Redesigning a nanobody against a Dyadobacter protein

A leucine on one of the target's helices sits amid a stretch of hydrophobic side chains bordered by polar and charged ones. This is the modeled nanobody site on an alpha amylase C-terminal domain-containing protein from Dyadobacter, of which the sequence here may be a single domain. All structures are computed, and the effects on binding are estimates that no experiment has tested.

Target: MNTEISPPSSGLQQKETALQDFLKAFMHTPASMRELQSLIEQQPDLLLGDHYWRTISQNGIDFNLPSDNDGSIGNLIAFSRISNEREVLCAINLHTQDHTAVYVTLDDSMHLSGSKMNCLYASAASPQELNVEDRNGKAVRLTVPPRGLVIYA

Starting nanobody: QVQLVESGGGLVQAGDSLRLSCAASGRTALFSHVAWFRQAPGKEREFVAAISWSRGSTYYADSVRGRFTISKDNAKNTVNLRMNSLKSEDTAIYYCAAILILFLPNPPDPERYDYWGQGTQVTVSS

Folding the sequences together gives this model.
């Protein structure tokens, strides 16, 4: 039995475009930027790891890249920057009004089940810690404010 | 709030050297890359060179490799383009541009750049 996976290039182009559009708008908002700028000044290499798009799931079982057809969760874009020492998980929520909560995949080898990821940045009040769960791989349940950015590591 | 201001353009003869500077202000800690692009009349904007803001890695278009050098002066928040062995084909408006840290970088792609300067004219006479 063969399972075909859609070519990642079209999904990657959509994620790339959406991320760039969000960041253009977000980076012109002064309040959001002060704390992010302070974080990067303290840790200039924080986001310089290899880029990995992360899959998401509403039910914690079926993980896919978000698409325009996914309604409520299709507005969440997640990616990691991975270096030798850690995974830095970033997520944006394109929804203008609603929080988006989804399971998000992590690197399977860098995290123990039951370990924690800590909030390094959130554009609005967000949980300080996320618990790493086994979901046929490693994942966290992530809640992102509307039009928000969060960074966990 | 981010501003990029180019300077150093002018009229020179083929074979001459010229140094362009890009003064960056505002939230420069959030830069991923800074690059020079150029645009000749009737042509599309063309990548020239880029430098990683924090790591200093450099990238060059094939047409300028070996002749142009991009560098960053951390004390002045400037990015410089030293242009040696100038040719008439180098005649263009030169633009400074920046990519922010959370963007997915692809230094030769002008669509990755959110901030642009107004440009400085370089004219190389034969």
């Amino acid at each position: 039995m063969n399972t075909e996976i859609s070519p990642p290039s079209s999904g990657l182009q959509q994620k790339e475009t959406a991320l760039q559009d969000f960041l253009k708008a977000f980076m012109h908002t002064p309040a959001s930027m002060r704390e992010l700028q302070s974080l990067i000044e303290q840790q200039p290499d924080l986001l310089l790891g290899d880029h990995y798009w992360r899959t998401i799931s509403q039910n914690g079982i079926d993980f896919n890249l978000p698409s325009d057809n996914d309604g409520s969760i299709g507005n969440l874009i997640a990616f990691s920057r991975i270096s030798n020492e850690r995974e830095v998980l970033c997520a944006i929520n394109l929804h203008t009004q609603d929080h988006t909560a989804v399971y998000v995949t992590l690197d399977d080898s860098m995290h123990l089940s039951g370990s924690k990821m800590n909030c390094l940045y959130a554009s609005a009040a967000s949980p300080q810690e996320l618990n790493v769960e086994d979901r046929n791989g490693k994942a966290v349940r992530l809640t992102v404010p509307p039009r928000g950015l969060v960074i966990y590591a | 709030q981010v501003q990029l201001v180019e300077s150093g353009g002018g009229l020179v003869q083929a074979g001459d050297s010229l140094r362009l500077s890009c003064a960056a202000s505002g939230r420069t800690a959030l830069f991923s890359h800074v690059a020079w692009f150029r645009q000749a009349p009737g042509k599309e904007r063309e990548f020239v060179a880029a430098i990683s803001w924090s790591r200093g890695s450099t990238y060059y278009a094939d047409s300028v490799r070996g002749r142009f050098t991009i560098s960053k002066d951390n004390a002045k928040n400037t990015v410089n383009l030293r242009m040696n062995s100038l040719k008439s084909e180098d005649t263009a408006i030169y633009y400074c541009a920046a990519i922010l840290i959370l963007f997915l970088p692809n230094p030769p792609d002008p669509e990755r750049y959110d901030y642009w300067g107004q440009g400085t004219q370089v004219t190389v006479s034969s």

Numbering runs sequentially along each chain, with no antibody scheme. Mutations are always in the binder, and each candidate is compared with the current lead, initially the starting nanobody. Its CDR1 lies against target M33, L36, Q37, I40 and E41, and its CDR2 against target L48. CDR3 covers the central leucine, target L23, and its surroundings.

The first candidate is S54W in CDR2, where the serine only grazes target loop residues P44, D45 and L48. Predicted binding is about the same, so the lead stays. The tryptophan rests on target P44, and binder R55 gains a hydrogen bond to the backbone of target L48. This spot seems to have room for a large ring but little reward for it.

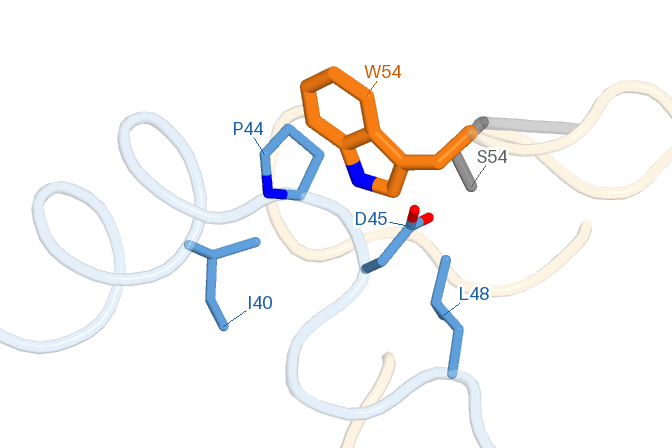
S54W near target P44, D45 and L48, with the old side chain gray, the new one orange and target residues blue. These views use one predicted model apiece and draw its polar contacts as dashes; the text counts only contacts that most of the models share.

A29H+L104N changes a CDR1 alanine lying against target E41 and a CDR3 leucine touching target E16 and H51. The candidate is a poorer predicted binder and is dropped. Its placement on the target is too uncertain to read contacts from. Asparagine may lack the reach of leucine, but either mutation could be responsible.

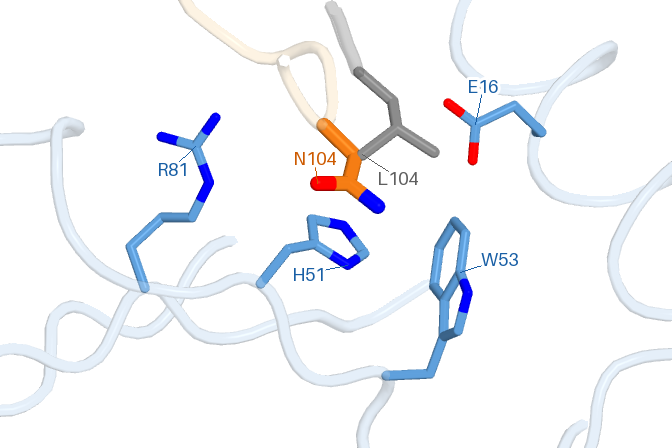
L104N with target E16, H51, W53 and R81.

A29V+L30F+L104R+D114G revisits both positions. It also replaces binder L30, which touches target L36, Q37 and I40, and binder D114, which lies against target K24. The result is a predicted gain, and all four mutations enter the current lead. V29 meets target Q37 and I40, while F30 spreads across target M27, M33, L36 and Q37. R104 keeps the contact with target H51, and the G114 backbone hydrogen-bonds to target K24. Binder L102 and F103 lose their backbone hydrogen bonds to target R81 but reach target L149 and L19, respectively. Fuller hydrophobic packing plausibly outweighs the lost bonds, though no single mutation can take the credit.

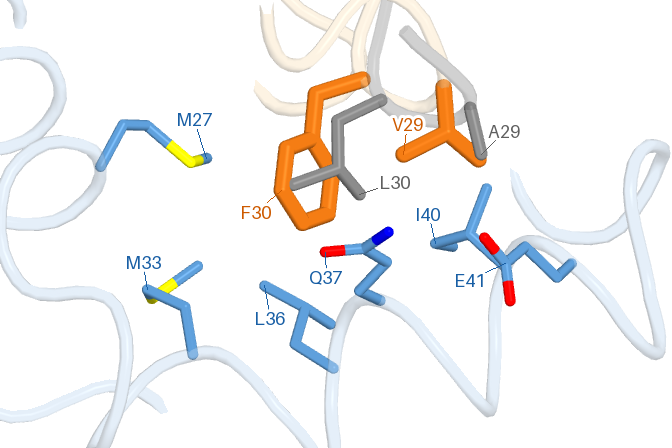
L30F and A29V with target M27, M33, L36, Q37, I40 and E41.

L102Y+Y115K alters two CDR3 residues: a leucine nestled among target L23, L47 and L149, and a tyrosine against target K24. A large predicted loss follows, and the pair is discarded. The model finds no reliable arrangement for the complex. Tyrosine may be too bulky and polar for the leucine's pocket, and a lysine beside target K24 could be repelled.

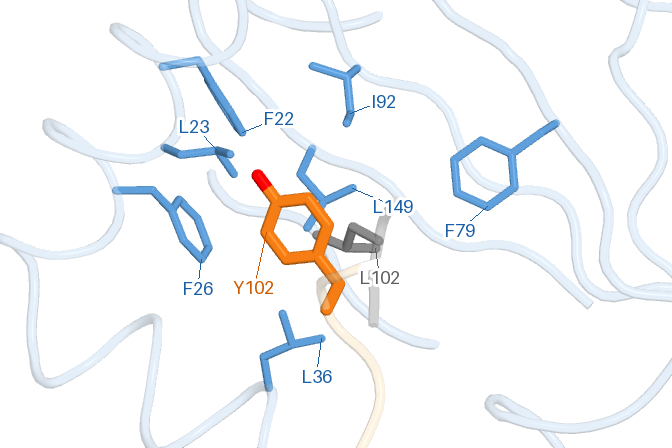
L102Y among target F22, L23, F26, L36, F79, I92 and L149.

G114N adds a side chain to the glycine whose backbone bonds to target K24. The prediction hardly moves, and glycine stays. Asparagine preserves that bond and touches target Q20. Elsewhere, binder I101 gains a backbone hydrogen bond to target R81, and binder Q1 leaves target H28. Since the K24 bond uses the main chain, either residue can apparently supply it.

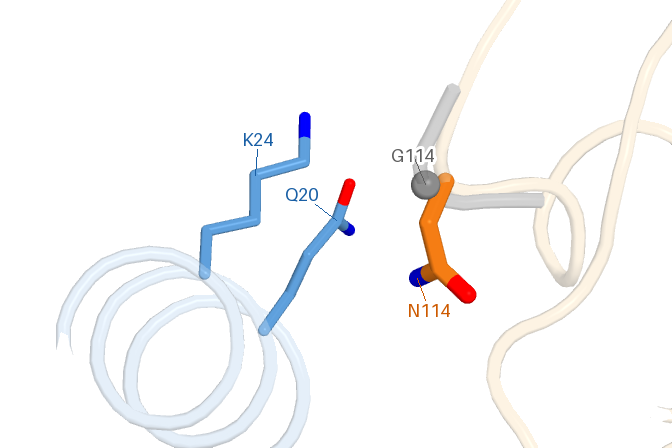
G114N beside target Q20 and K24.

L100R replaces the CDR3 leucine resting on target L23. This makes a much poorer predicted binder, which is set aside. With no dependable docked structure, the explanation is tentative: arginine would bring a charge onto a hydrophobic surface, close to the like charge of target K24.

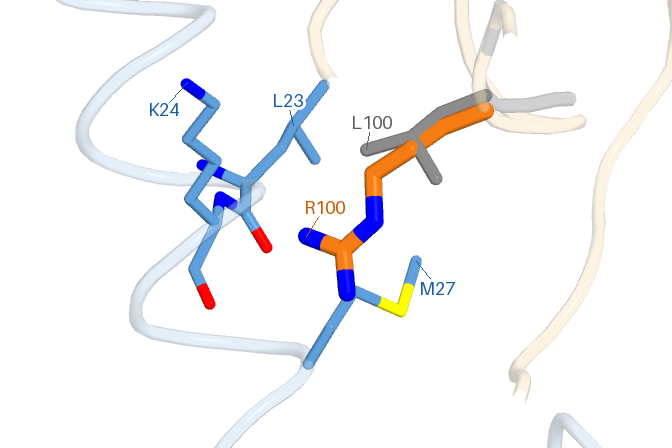
L100R near target L23, K24 and M27, with the variant laid onto the earlier design's pose.

F103M exchanges the CDR3 phenylalanine that contacts target L19 and Q20. The predicted gain is large, and the candidate becomes the current lead. Methionine keeps both partners and adds target E16 and L23. Binder R112 gains a hydrogen bond involving backbone atoms with target Q20, while binder Q1 loses touch with target H28. A flexible, unbranched chain probably follows this helix face better than a rigid ring does.

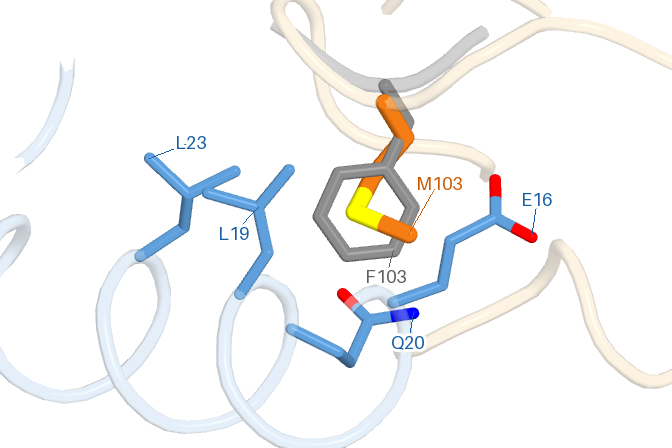
F103M along target E16, L19, Q20 and L23.

In R27K+G114R, the residues replaced are a CDR1 arginine lying on target M33 and the glycine bonded to target K24. Predicted binding falls sharply, so neither mutation is kept. No trustworthy pose emerges. An arginine next to target K24 is a plausible source of repulsion, but its effect cannot be separated from that of R27K.

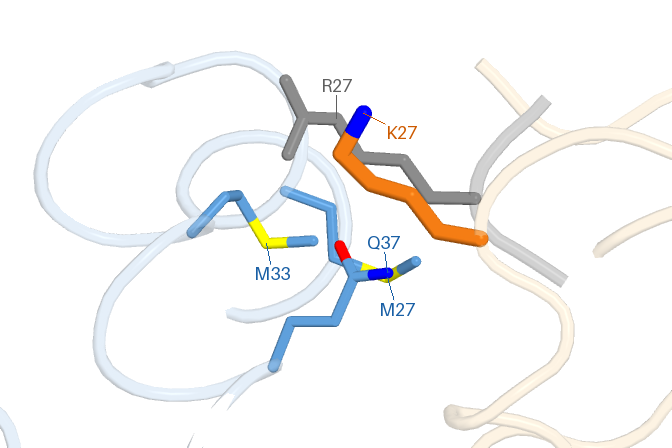
R27K near target M27, M33 and Q37.

V29H changes the valine that touches target Q37 and I40. It yields neither a predicted gain nor a loss, and valine remains. Histidine keeps target Q37 and trades I40 for a hydrogen bond to E41, while binder R27 bonds to the backbone of target M27. The polar and hydrophobic contacts seem roughly interchangeable here. This casts suspicion on L104N in the earlier A29H+L104N, although the surrounding sequence has since changed.

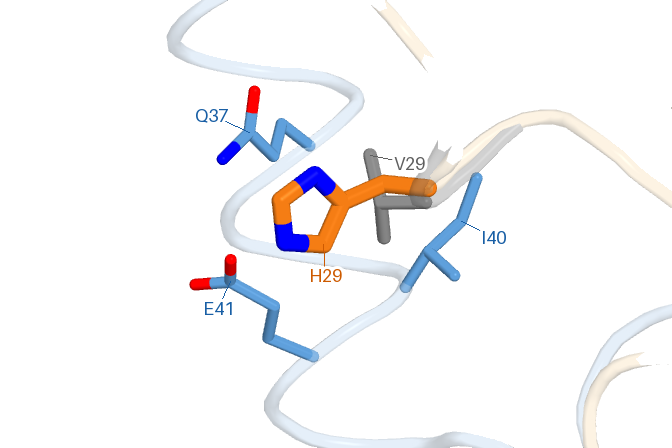
V29H with target Q37, I40 and E41.

F30Y+M103L changes the ring covering target M27, M33, L36, Q37 and I40, along with the methionine spanning target E16, L19, Q20 and L23. The pair gives a predicted loss and goes no further. Tyrosine hydrogen-bonds to the target backbone at S32 and Q37 but gives up M33 and I40. Leucine no longer reaches target E16. The new bonds may not repay the cost of burying a hydroxyl and losing packing, though either mutation could account for the decline.

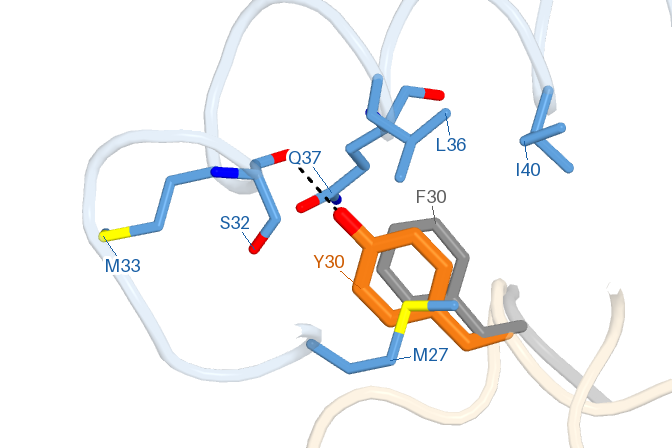
F30Y among target M27, S32, M33, L36, Q37 and I40.

R27V shortens and neutralizes the arginine on target M33. The candidate is level with the current lead in predicted binding and is not adopted. Valine still touches target M33, and binder Q1, L100 and P105 pick up target H28, M27 and H51, respectively. A positive charge appears unnecessary at this position.

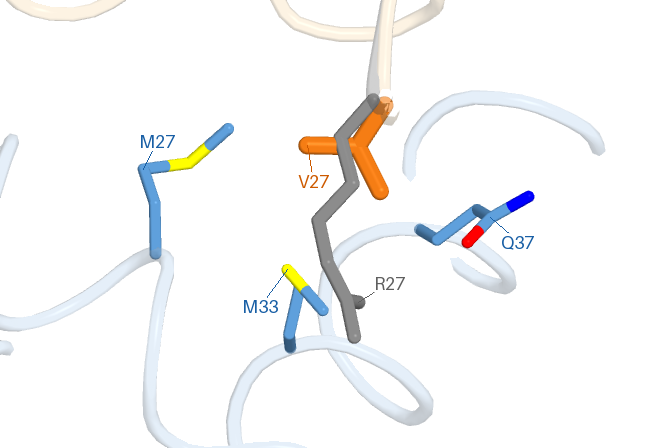
R27V beside target M27, M33 and Q37.

L102M+R104L replaces the leucine enclosed by target L23, L47, F79 and L149, and the arginine that now forms a salt bridge with target E16 and lies against H51. The outcome is a poorer predicted binder, leaving the lead unchanged. Methionine keeps the pocket contacts and extends to target L36 and I151, while L104 retains target H51 without the salt bridge. Losing that charge pair is a likely cause, but methionine could also fit less well despite touching more.

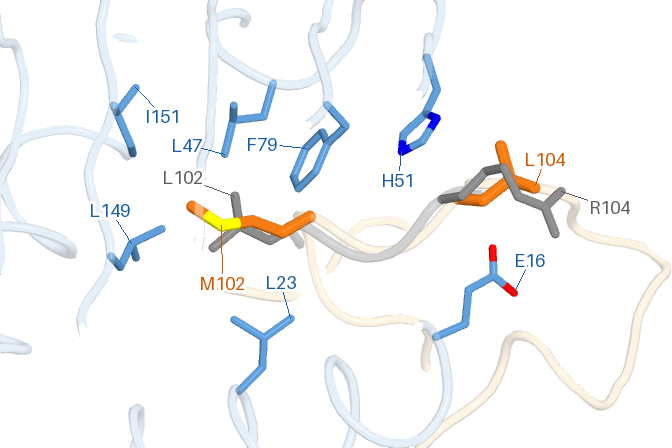
L102M and R104L with target E16, L23, L47, H51, F79, L149 and I151.

S54V+I101L changes the serine skimming target P44 and L48, and the CDR3 isoleucine on target I40 and L47. This is a better predicted binder, and both mutations pass into the current lead. Valine settles against target L48, and leucine keeps the isoleucine's partners. A compact hydrophobic contact with L48 may help, as may the different branching at binder position 101. The two effects are not separated.

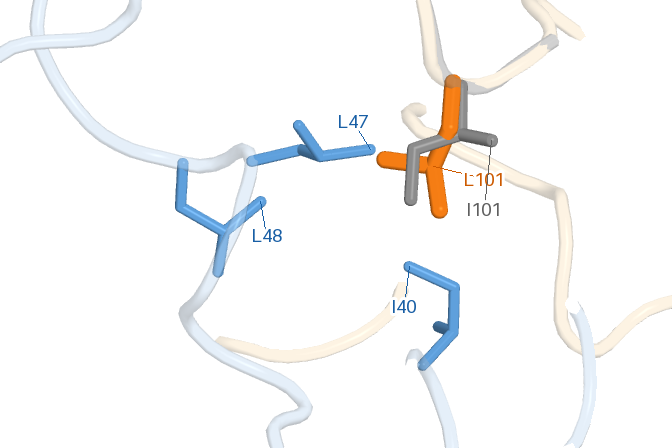
I101L with target I40, L47 and L48.

R55M replaces a CDR2 arginine that forms a salt bridge with target D45 and lies along L48. Predicted binding is essentially unchanged, and arginine is retained. Methionine keeps the contact with target L48 and gives up the bridge. That charge pair probably contributes little, as is common where water can compete for both partners.

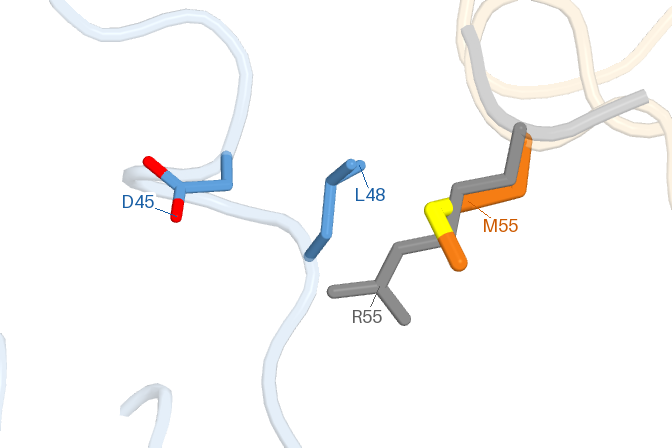
R55M near target D45 and L48.

L100M+L102A changes the leucine on target L23 and the leucine surrounded by target L23, L47, F79, C90 and L149. The predicted loss is large, and the lead stands. The nanobody shifts on the target: M100 moves to target M27, and A102 only brushes target E16, L19, Q20 and W53. Binder V29 loses target Q37, and F30 trades target M33 and Q37 for L23. Alanine is probably too small to hold CDR3 in the pocket, although L100M may contribute.

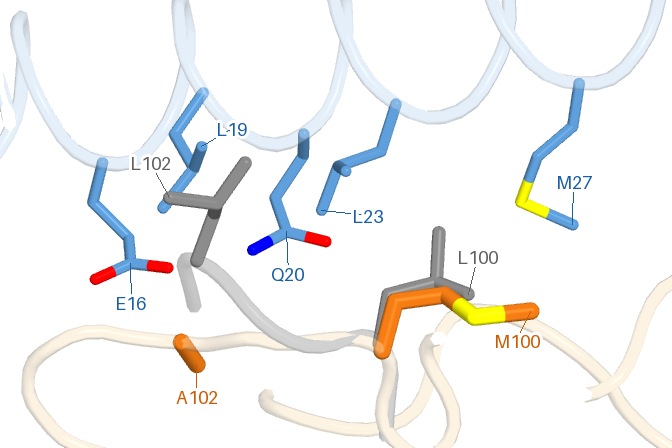
L102A and L100M with target E16, L19, Q20, L23 and M27, with the old binder laid onto the new pose.

The best design overall carries A29V+L30F+S54V+I101L+F103M+L104R+D114G. It is a much better predicted binder than the starting nanobody, and its interface is modeled with confidence.

Final nanobody: QVQLVESGGGLVQAGDSLRLSCAASGRTVFFSHVAWFRQAPGKEREFVAAISWVRGSTYYADSVRGRFTISKDNAKNTVNLRMNSLKSEDTAIYYCAAILLLMRPNPPDPERYGYWGQGTQVTVSS

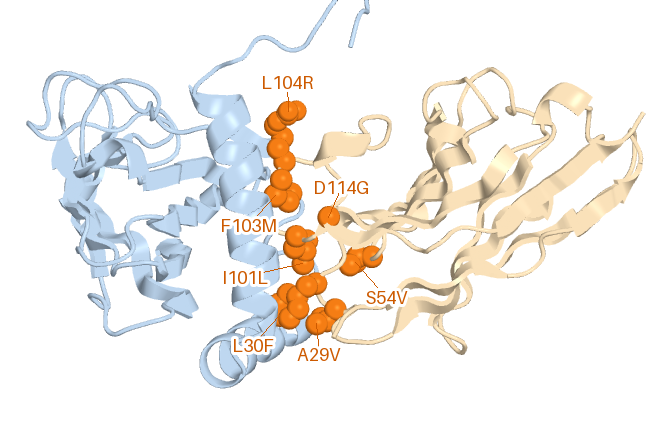
The whole final complex, with the target pale blue, the binder pale orange and side chains that differ from the start as orange spheres.

For this target, the predictions favor a hydrophobic CDR3 core around target L23. Binder L100 rests on that residue, L101 covers target I40 and L47, and L102 fills the pocket lined by target L23, L47, F79, C90 and L149. Every candidate that replaces L100 or L102 is a predicted loss, although only L100R is tested alone. The clearest single gain is flexible methionine at binder position 103, along target L19, Q20 and L23.

Around this core, the favored design has phenylalanine at binder position 30 across target M27, M33, L36 and I40, and valines at 29 and 54. Binder R104 and R112 pair with target E16, and the backbone at binder position 114 bonds to target K24. Binder positions 27, 29, 54, 55 and 114 each accept a quite different side chain with little predicted effect. The models argue against a charge at binder position 100 and, less directly, against a tiny or bulky polar residue at 102, a hydroxyl on the ring at 30, or added positive charge near target K24.